How does a small protein grip a surface that is part greasy and part charged? The site on this N-acetyltransferase from Eubacterium combines aromatic side chains, exposed backbone and a cluster of glutamates. Covering the nonpolar parts is favorable, but any polar group that loses its water needs a new partner.

The target sequence is: MASGSASFAQKERSCTEMIRKMTEADLERVMEIWLDACIKGQSFIPEDYWRRHAEVVKKDYIPQSEVYVNEQGNAVNGFIAVVGGRHIGALFVDPDCWHQGIGRGLMEYALDRYKGMITLAAYAENDRAVNFYRRLGFEVKEEEIEAESGCREYIMQGESK

The starting design, a 93-residue minibinder, is: QSSENDLSLFLSFKVGGKRRKRVLLSYDKKTKTLKIFKISPNFAIFLKEIKISKKKAKKKLKKFGKFFEKVDDLKDVSDDYDDIVEYLLEYAD

Modelled complex:
């Protein structure tokens, strides 16, 4: 058999990157990213803190948010959660996919979609995140000890388009 | 201390001189509820919602915004989020 049969219904599969609204099928993957990135990126906070909150995040926080995912090929590798159309509640990228501009893409998507003053909270000890937000135009407006974690936090603000 | 638009309000205030609490109030048009969240880095925790018309929700948010322009410290409530939410809802009645 020197040649293969014609391939029918061959679905075009692209490794293109796209940002789309989260569906219920994404929930488990979003929770995996949230937990993994929190533990690895916030190592100054005990791992148990994040694990204790995972159930509430999955059942209450994520469903109450507008969540967009970054899909590369058939894999979700980052997400952004917006609360109340103005607060970035979470922005995380799978640690294995860092340094590819995914986080910037997700934030720019949100800033283009939600108008007015946008807020977020970040731990002051997470220099990488704080510098990332500053480069995107956010400024530190408040600093305080976050009661539940005991860590210093910033409230940051930026404008959208 | 806070920023405001017509359908949401971010609040930051002290309770009894203690550490700041951060609360987001947001009107959800689909469910016709005013939702209240505790704000933490990397997540928000849903605390409570009340069924309310859009018009009444905007009035409550405006009233909170004006109140917290002048008040940085809630002195007559505990720093428990359940008590704080009750206080906020009673104030806006």
């Amino acid at each position: 058999m020197a040649s293969g049969s014609a391939s029918f219904a061959q679905k075009e599969r692209s490794c293109t990157e796209m940002i789309r609204k989260m569906t219920e099928a994404d929930l488990e993957r979003v929770m995996e990213i949230w937990l993994d990135a929190c533990i690895k990126g916030q190592s100054f906070i005990p791992e148990d803190y994040w694990r204790r909150h995972a159930e509430v995040v999955k059942k209450d926080y994520i469903p109450q948010s507008e969540v967009y995912v970054n899909e590369q090929g058939n894999a979700v590798n980052g997400f952004i959660a917006v609360v109340g159309g103005r607060h970035i509640g979470a922005l995380f990228v799978d640690p294995d996919c860092w340094h590819q501009g995914i986080g910037r893409g997700l934030m720019e998507y949100a800033l283009d979609r939600y108008k007015g003053m946008i807020t977020l909270a970040a731990y002051a000890e997470n220099d990488r995140a704080v510098n990332f937000y500053r480069r995107l135009g956010f400024e530190v407006k408040e600093e305080e000890i976050e009661a539940e974690s005991g860590c210093r936090e910033y409230i940051m603000q930026g404008e959208s388009k | 201390q806070s920023s405001e638009n017509d359908l949401s309000l971010f609040l930051s205030f002290k309770v009894g001189g203690k550490r700041r609490k951060r609360v987001l109030l947001s009107y959800d048009k689909k469910t016709k509820t005013l939702k209240i969240f505790k704000i933490s880095p990397n997540f928000a925790i849903f605390l409570k919602e009340i069924k309310i018309s859009k018009k009444k929700a905007k009035k409550k948010l405006k009233k909170f915004g004006k109140f917290f322009e002048k008040v940085d410290d809630l002195k007559d409530v505990s720093d428990d989020y359940d008590d704080i939410v009750e206080y906020l809802l009673e104030y806006a009645d």

Every structure and change in binding described here is computed, not measured.

The first step changes the binder's phenylalanine 10 to serine, arginine 22 to lysine and leucine 24 to tyrosine, and predicted affinity decreases. Ser10 gives up the ring's contact with target Ile155. Lys22 keeps a salt bridge to target Glu142 but loses the one to Glu153. These losses seem to outweigh Tyr24's new hydrogen bond to the backbone of target Val83, and the starting sequence remains the working design.

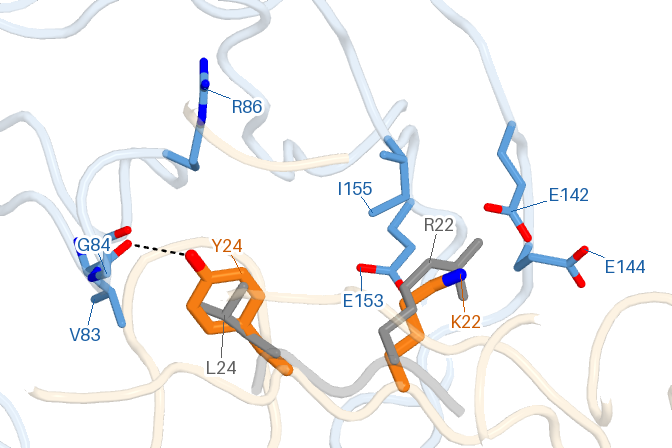
Arginine 22 to lysine and leucine 24 to tyrosine near target Val83, Glu142 and Glu153, with old side chains gray, new ones orange and target residues blue. These views use one predicted model apiece and draw its polar contacts as dashes; the description keeps to bonds found in a majority of the models.

With isoleucine 39 to asparagine, proline 41 to leucine and phenylalanine 46 to tyrosine, the design is predicted to bind worse. Pro41 lies against target Ala121, Ala122 and Tyr123, whereas Leu41 meets Tyr49, His53 and Tyr61. Asn39 trades contact with target His87 for a hydrogen bond to Glu153. The binder shifts, and its Arg22 loses the bridge to target Glu142. Proline's rigid ring may help position its loop.

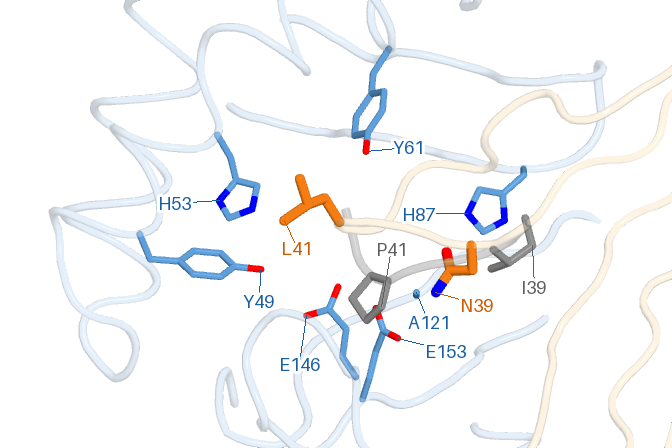
Proline 41 to leucine and isoleucine 39 to asparagine near target Tyr49, His87 and Glu153, with the old binder overlaid on the new pose.

Mutating phenylalanine 10 to aspartate, arginine 22 to methionine and phenylalanine 46 to leucine lowers predicted affinity. Met22 touches target His87 and Ile155 but has no charge to offer the glutamates. In a shifted pose, Asp10 leaves target Ile155 and Leu46 has no lasting contact with Gln64.

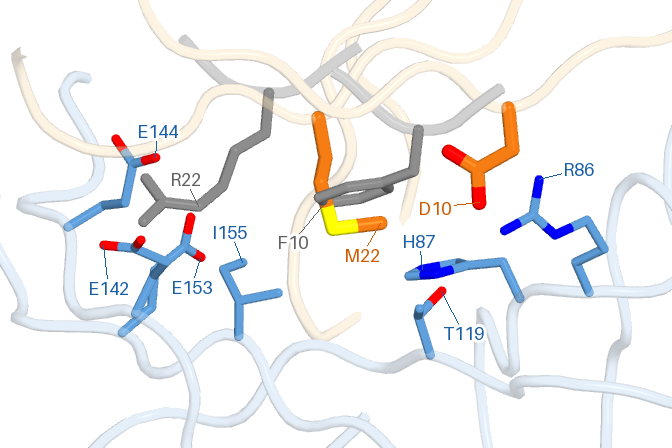
Arginine 22 to methionine and phenylalanine 10 to aspartate near target Glu142, Glu153 and Ile155.

Next come glutamine 1 to arginine, serine 40 to methionine and asparagine 42 to phenylalanine, which leave predicted affinity about the same. Phe42 reaches more of the target, including Cys38 and Tyr123, and adds a backbone hydrogen bond to Gly89. Met40 touches target Glu148. Possibly offsetting this, Arg1 sits near the like charge of target Lys115, and binder Pro41 loses some packing. The mutations are not kept.

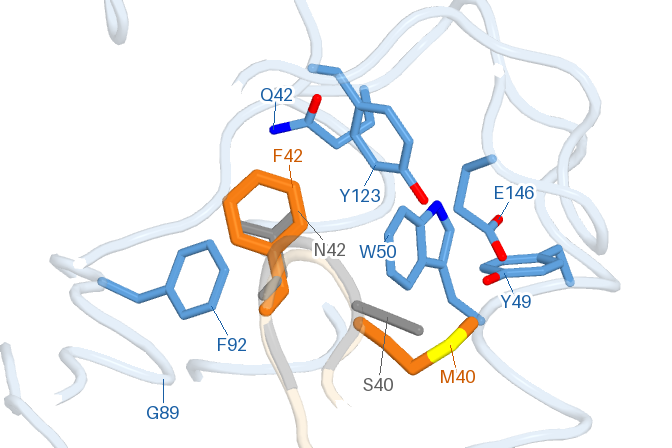
Asparagine 42 to phenylalanine and serine 40 to methionine near target Trp50, Phe92 and Tyr123.

Glutamine 1 to serine, asparagine 42 to glycine and phenylalanine 46 to leucine together increase predicted affinity, giving a new working design. Gly42 gives up asparagine's side-chain contacts with target Gln42, Trp50 and Phe92, but keeps the backbone hydrogen bond to Trp34 and adds one to Gly89. Glycine's flexibility may let the loop settle with less strain. Ser1 has no lasting contact and Leu46 only grazes target Gln64, so Gly42 is the likeliest contributor, though this step does not isolate it. Binder Ser8 also gains a hydrogen bond to target Gly84.

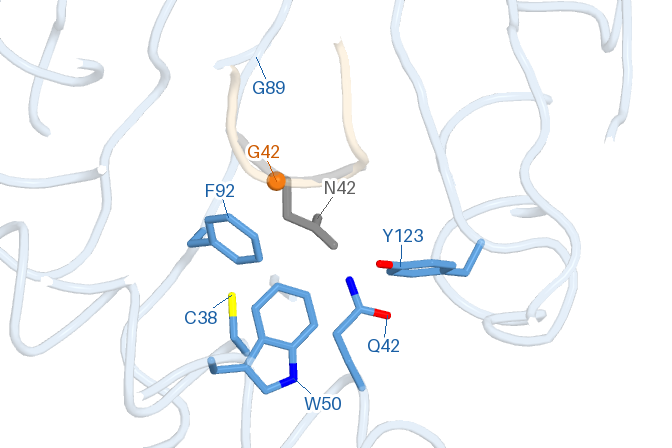
Asparagine 42 to glycine near target Gln42, Trp50, Gly89 and Phe92.

After asparagine 5 to glutamate, arginine 22 to isoleucine and proline 41 to aspartate, the design is predicted to bind far worse. Ile22 still touches the target but forfeits the salt bridges to Glu142 and Glu153. Asp41 leaves proline's patch, hydrogen bonds to target Tyr49 and His53, and lies close to Glu146. Glu5 makes no steady contact, and the pose moves. Removing a positive charge and adding a negative one probably both hurt on this acidic stretch.

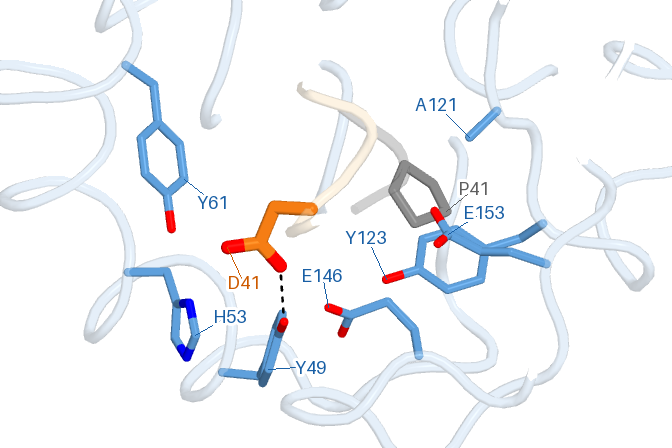
Proline 41 to aspartate near target Tyr49, His53 and Glu146.

Changing serine 12 to histidine, arginine 19 to tyrosine and alanine 44 to histidine sharply decreases predicted affinity. His12 loses serine's hydrogen bond to target Glu142, and Tyr19 loses arginine's contact with Ile145, while His44 still rests on target Tyr61. Binder Phe10 also leaves target Ile155, and binder Arg22 switches a salt bridge from Glu142 to Glu144. Disruption around target Glu142 is a plausible cause.

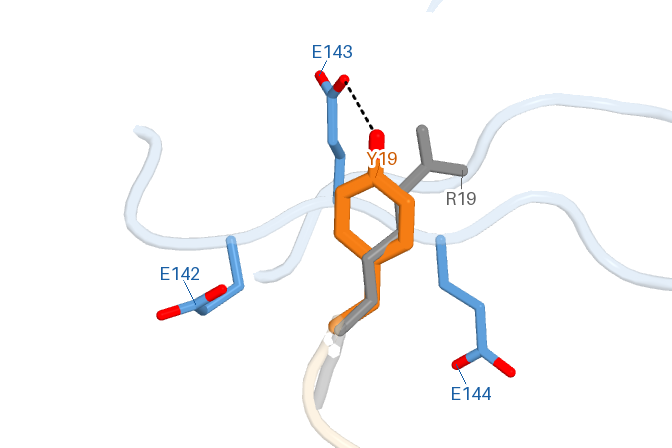
Arginine 19 to tyrosine near target Glu142, Glu143 and Glu144, with the old binder overlaid on the new pose.

The next step combines glycine 42 to asparagine, alanine 44 to methionine and lysine 63 to asparagine, and predicted affinity falls steeply. Asn42 contacts target Trp50 and Tyr123, but the backbone bonds to Trp34 and Gly89 disappear. Met44 spreads across target Tyr61, Gln64 and Val83 as the binder shifts, and Asn63 stays off the interface. Asn42 bonds to target Trp34 in the starting design, so the bulkier Met44 may share the blame.

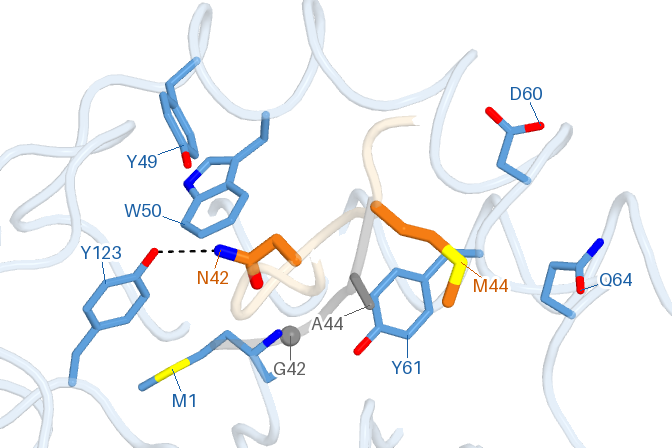
Glycine 42 to asparagine and alanine 44 to methionine near target Trp50, Tyr61, Gln64 and Tyr123.

A variant with serine 3 to phenylalanine, phenylalanine 10 to tyrosine and serine 26 to aspartate is predicted to bind worse. Phe3 gains contact with target Thr119 and Gln157, Tyr10 stays on Ile155, and Asp26 only brushes Gly84. Binder Ser8 and Arg20 lose packing against target Arg86 and Glu142, respectively, but the contacts do not clearly explain the decrease.

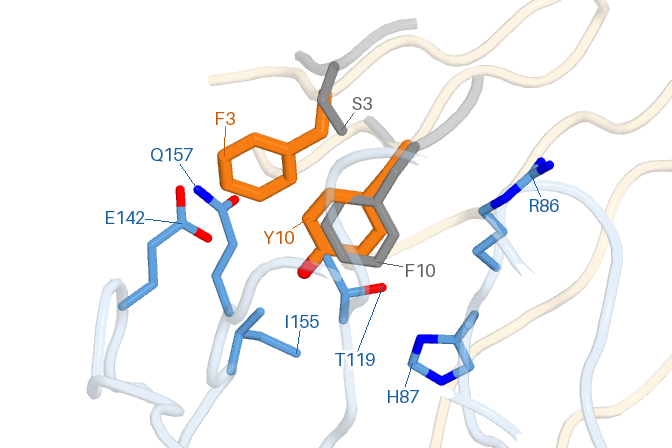
Phenylalanine 10 to tyrosine and serine 3 to phenylalanine near target Thr119, Ile155 and Gln157.

Serine 3 to asparagine, glycine 42 to aspartate and alanine 92 to glycine reduce predicted affinity. Asn3 just reaches target Lys115, and Gly92 has no steady contact. Asp42 keeps glycine's backbone bonds and adds a hydrogen bond to target Gln42, but places a charge against Trp50 and Phe92, where shedding water is probably costly. Its binder neighbor Phe43 also loses a backbone bond to target Gly89.

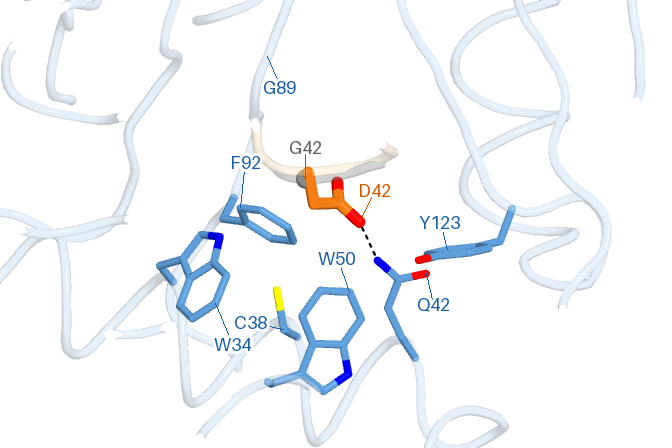
Glycine 42 to aspartate near target Gln42, Trp50, Gly89 and Phe92.

With glutamate 4 to arginine, arginine 19 to alanine and serine 40 to phenylalanine, predicted affinity is essentially unchanged. Arg4 finds no partner, Ala19 still touches target Glu144, and Phe40 merely skims target Tyr49 and Ala121. These side chains appear to matter little, and the working design stays as it is.

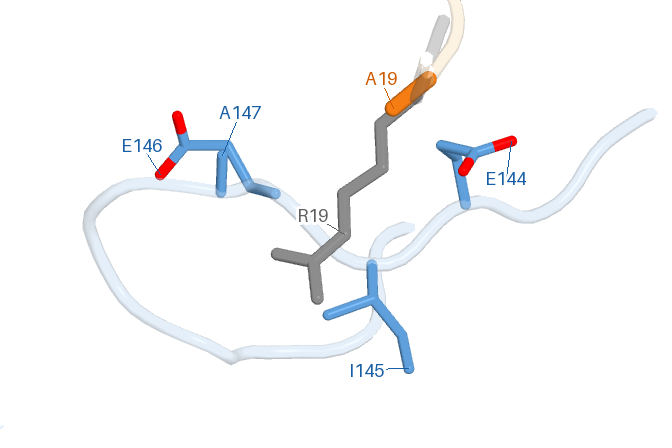
Arginine 19 to alanine near target Glu144 and Ile145.

Mutating serine 3 to asparagine, aspartate 6 to isoleucine and lysine 14 to arginine gives a variant predicted to bind better, which becomes the working design. None of the old residues has a steady contact. Now Asn3 hydrogen bonds to the backbone of target Gly85 and Lys115, Ile6 grazes Gly84 and Gly85, and Arg14 forms a salt bridge with target Glu144. The binder's N-terminus settles too, with Ser2 pairing backbone to backbone with target Arg113. Asn3 makes no such bonds in its earlier appearance, so its contribution probably depends on the accompanying mutations.

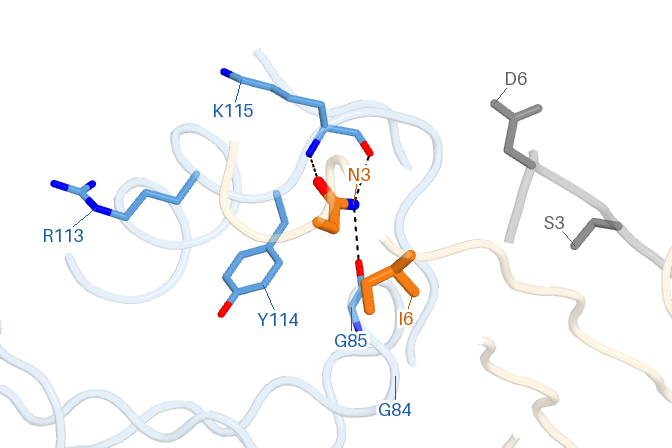
Serine 3 to asparagine and aspartate 6 to isoleucine near target Gly85, Tyr114 and Lys115, with the old binder overlaid on the new pose.

Serine 2 to glutamate, phenylalanine 64 to isoleucine and lysine 75 to glutamate leave predicted affinity about level and are not kept. Glu2 approaches the like charge of target Glu66 but retains the bond to Arg113, which uses only backbone atoms. Binder positions 64 and 75 stay off the interface.

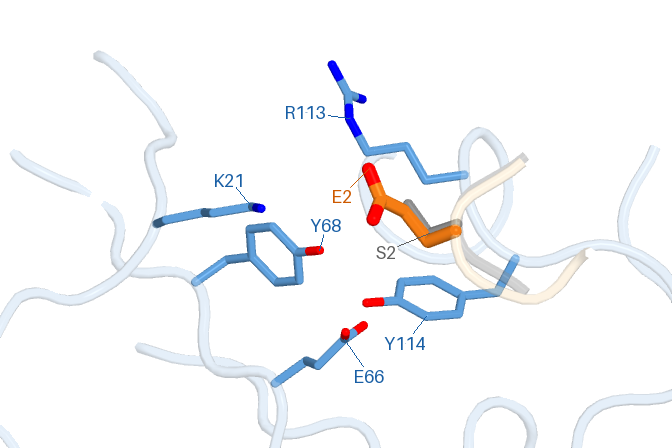
Serine 2 to glutamate near target Glu66, Arg113 and Tyr114.

After asparagine 3 to serine, proline 41 to valine and phenylalanine 43 to isoleucine, predicted affinity decreases. Ser3 loses asparagine's hydrogen bonds, and binder Ser2 loses its bond to target Arg113. Val41 preserves proline's packing. Ile43 remains among the target's aromatic residues but loses Tyr61 and the backbone bond to Gly89. Positions 3 and 43 therefore look the likelier causes.

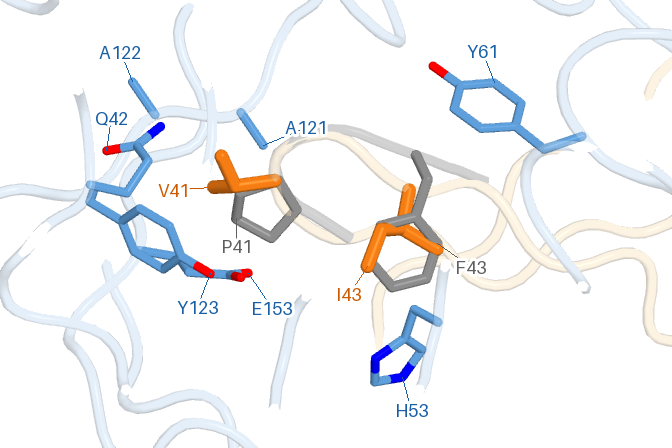
Phenylalanine 43 to isoleucine and proline 41 to valine near target His53, Tyr61, Ala121 and Tyr123.

With arginine 22 to glutamine, serine 40 to methionine and phenylalanine 43 to glycine, the design is predicted to bind much worse. Gly43 keeps the backbone bond to target Gly89 but vacates the pocket formed by Tyr49, Trp50, His53, Val57 and Tyr61. Neutral Gln22 loses the bridges to target Glu142 and Glu153, and binder Gly42 loses its bond to Trp34. Met40's glancing contacts apparently do little to compensate.

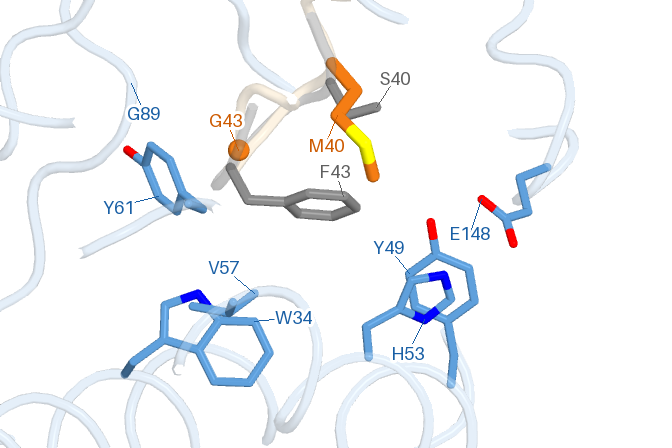
Phenylalanine 43 to glycine and serine 40 to methionine near target Tyr49, His53, Val57 and Tyr61.

The best design overall carries glutamine 1 to serine, serine 3 to asparagine, aspartate 6 to isoleucine, lysine 14 to arginine, asparagine 42 to glycine and phenylalanine 46 to leucine. It is predicted to bind far better than the start, with a confidently modelled interface.

Its sequence is: SSNENILSLFLSFRVGGKRRKRVLLSYDKKTKTLKIFKISPGFAILLKEIKISKKKAKKKLKKFGKFFEKVDDLKDVSDDYDDIVEYLLEYAD

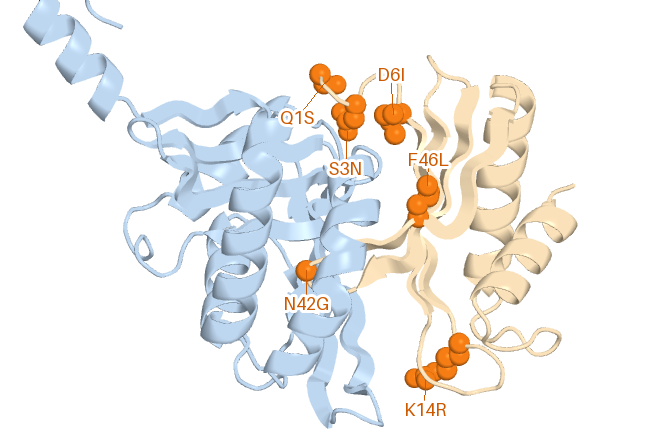
The whole final complex, with the target pale blue, the binder pale orange and side chains that differ from the start as orange spheres.

The predictions favor a binder anchored by positions 41 to 43, although every step changes several residues, so individual roles are inferred. Position 41 suits a compact nonpolar residue, here proline, against target Ala121 to Tyr123. Glycine fares best at 42, with its backbone bonded to target Trp34 and Gly89, and phenylalanine at 43 fills the aromatic pocket.

Along the target's acidic strands, the predictions favor binder Arg22 bridging Glu142 and Glu153, Ser12 bonding to Glu142, Arg14 reaching Glu144, and an aromatic ring at position 10 covering Ile155. At the N-terminus, they favor an Asn3 that can hydrogen bond to the target's backbone.

Designs are predicted to fare worse when they replace Arg22, shrink Phe10 or Phe43, put aspartate at 41 or 42, or enlarge Ala44. Extra packing elsewhere does not make up for these changes in the models.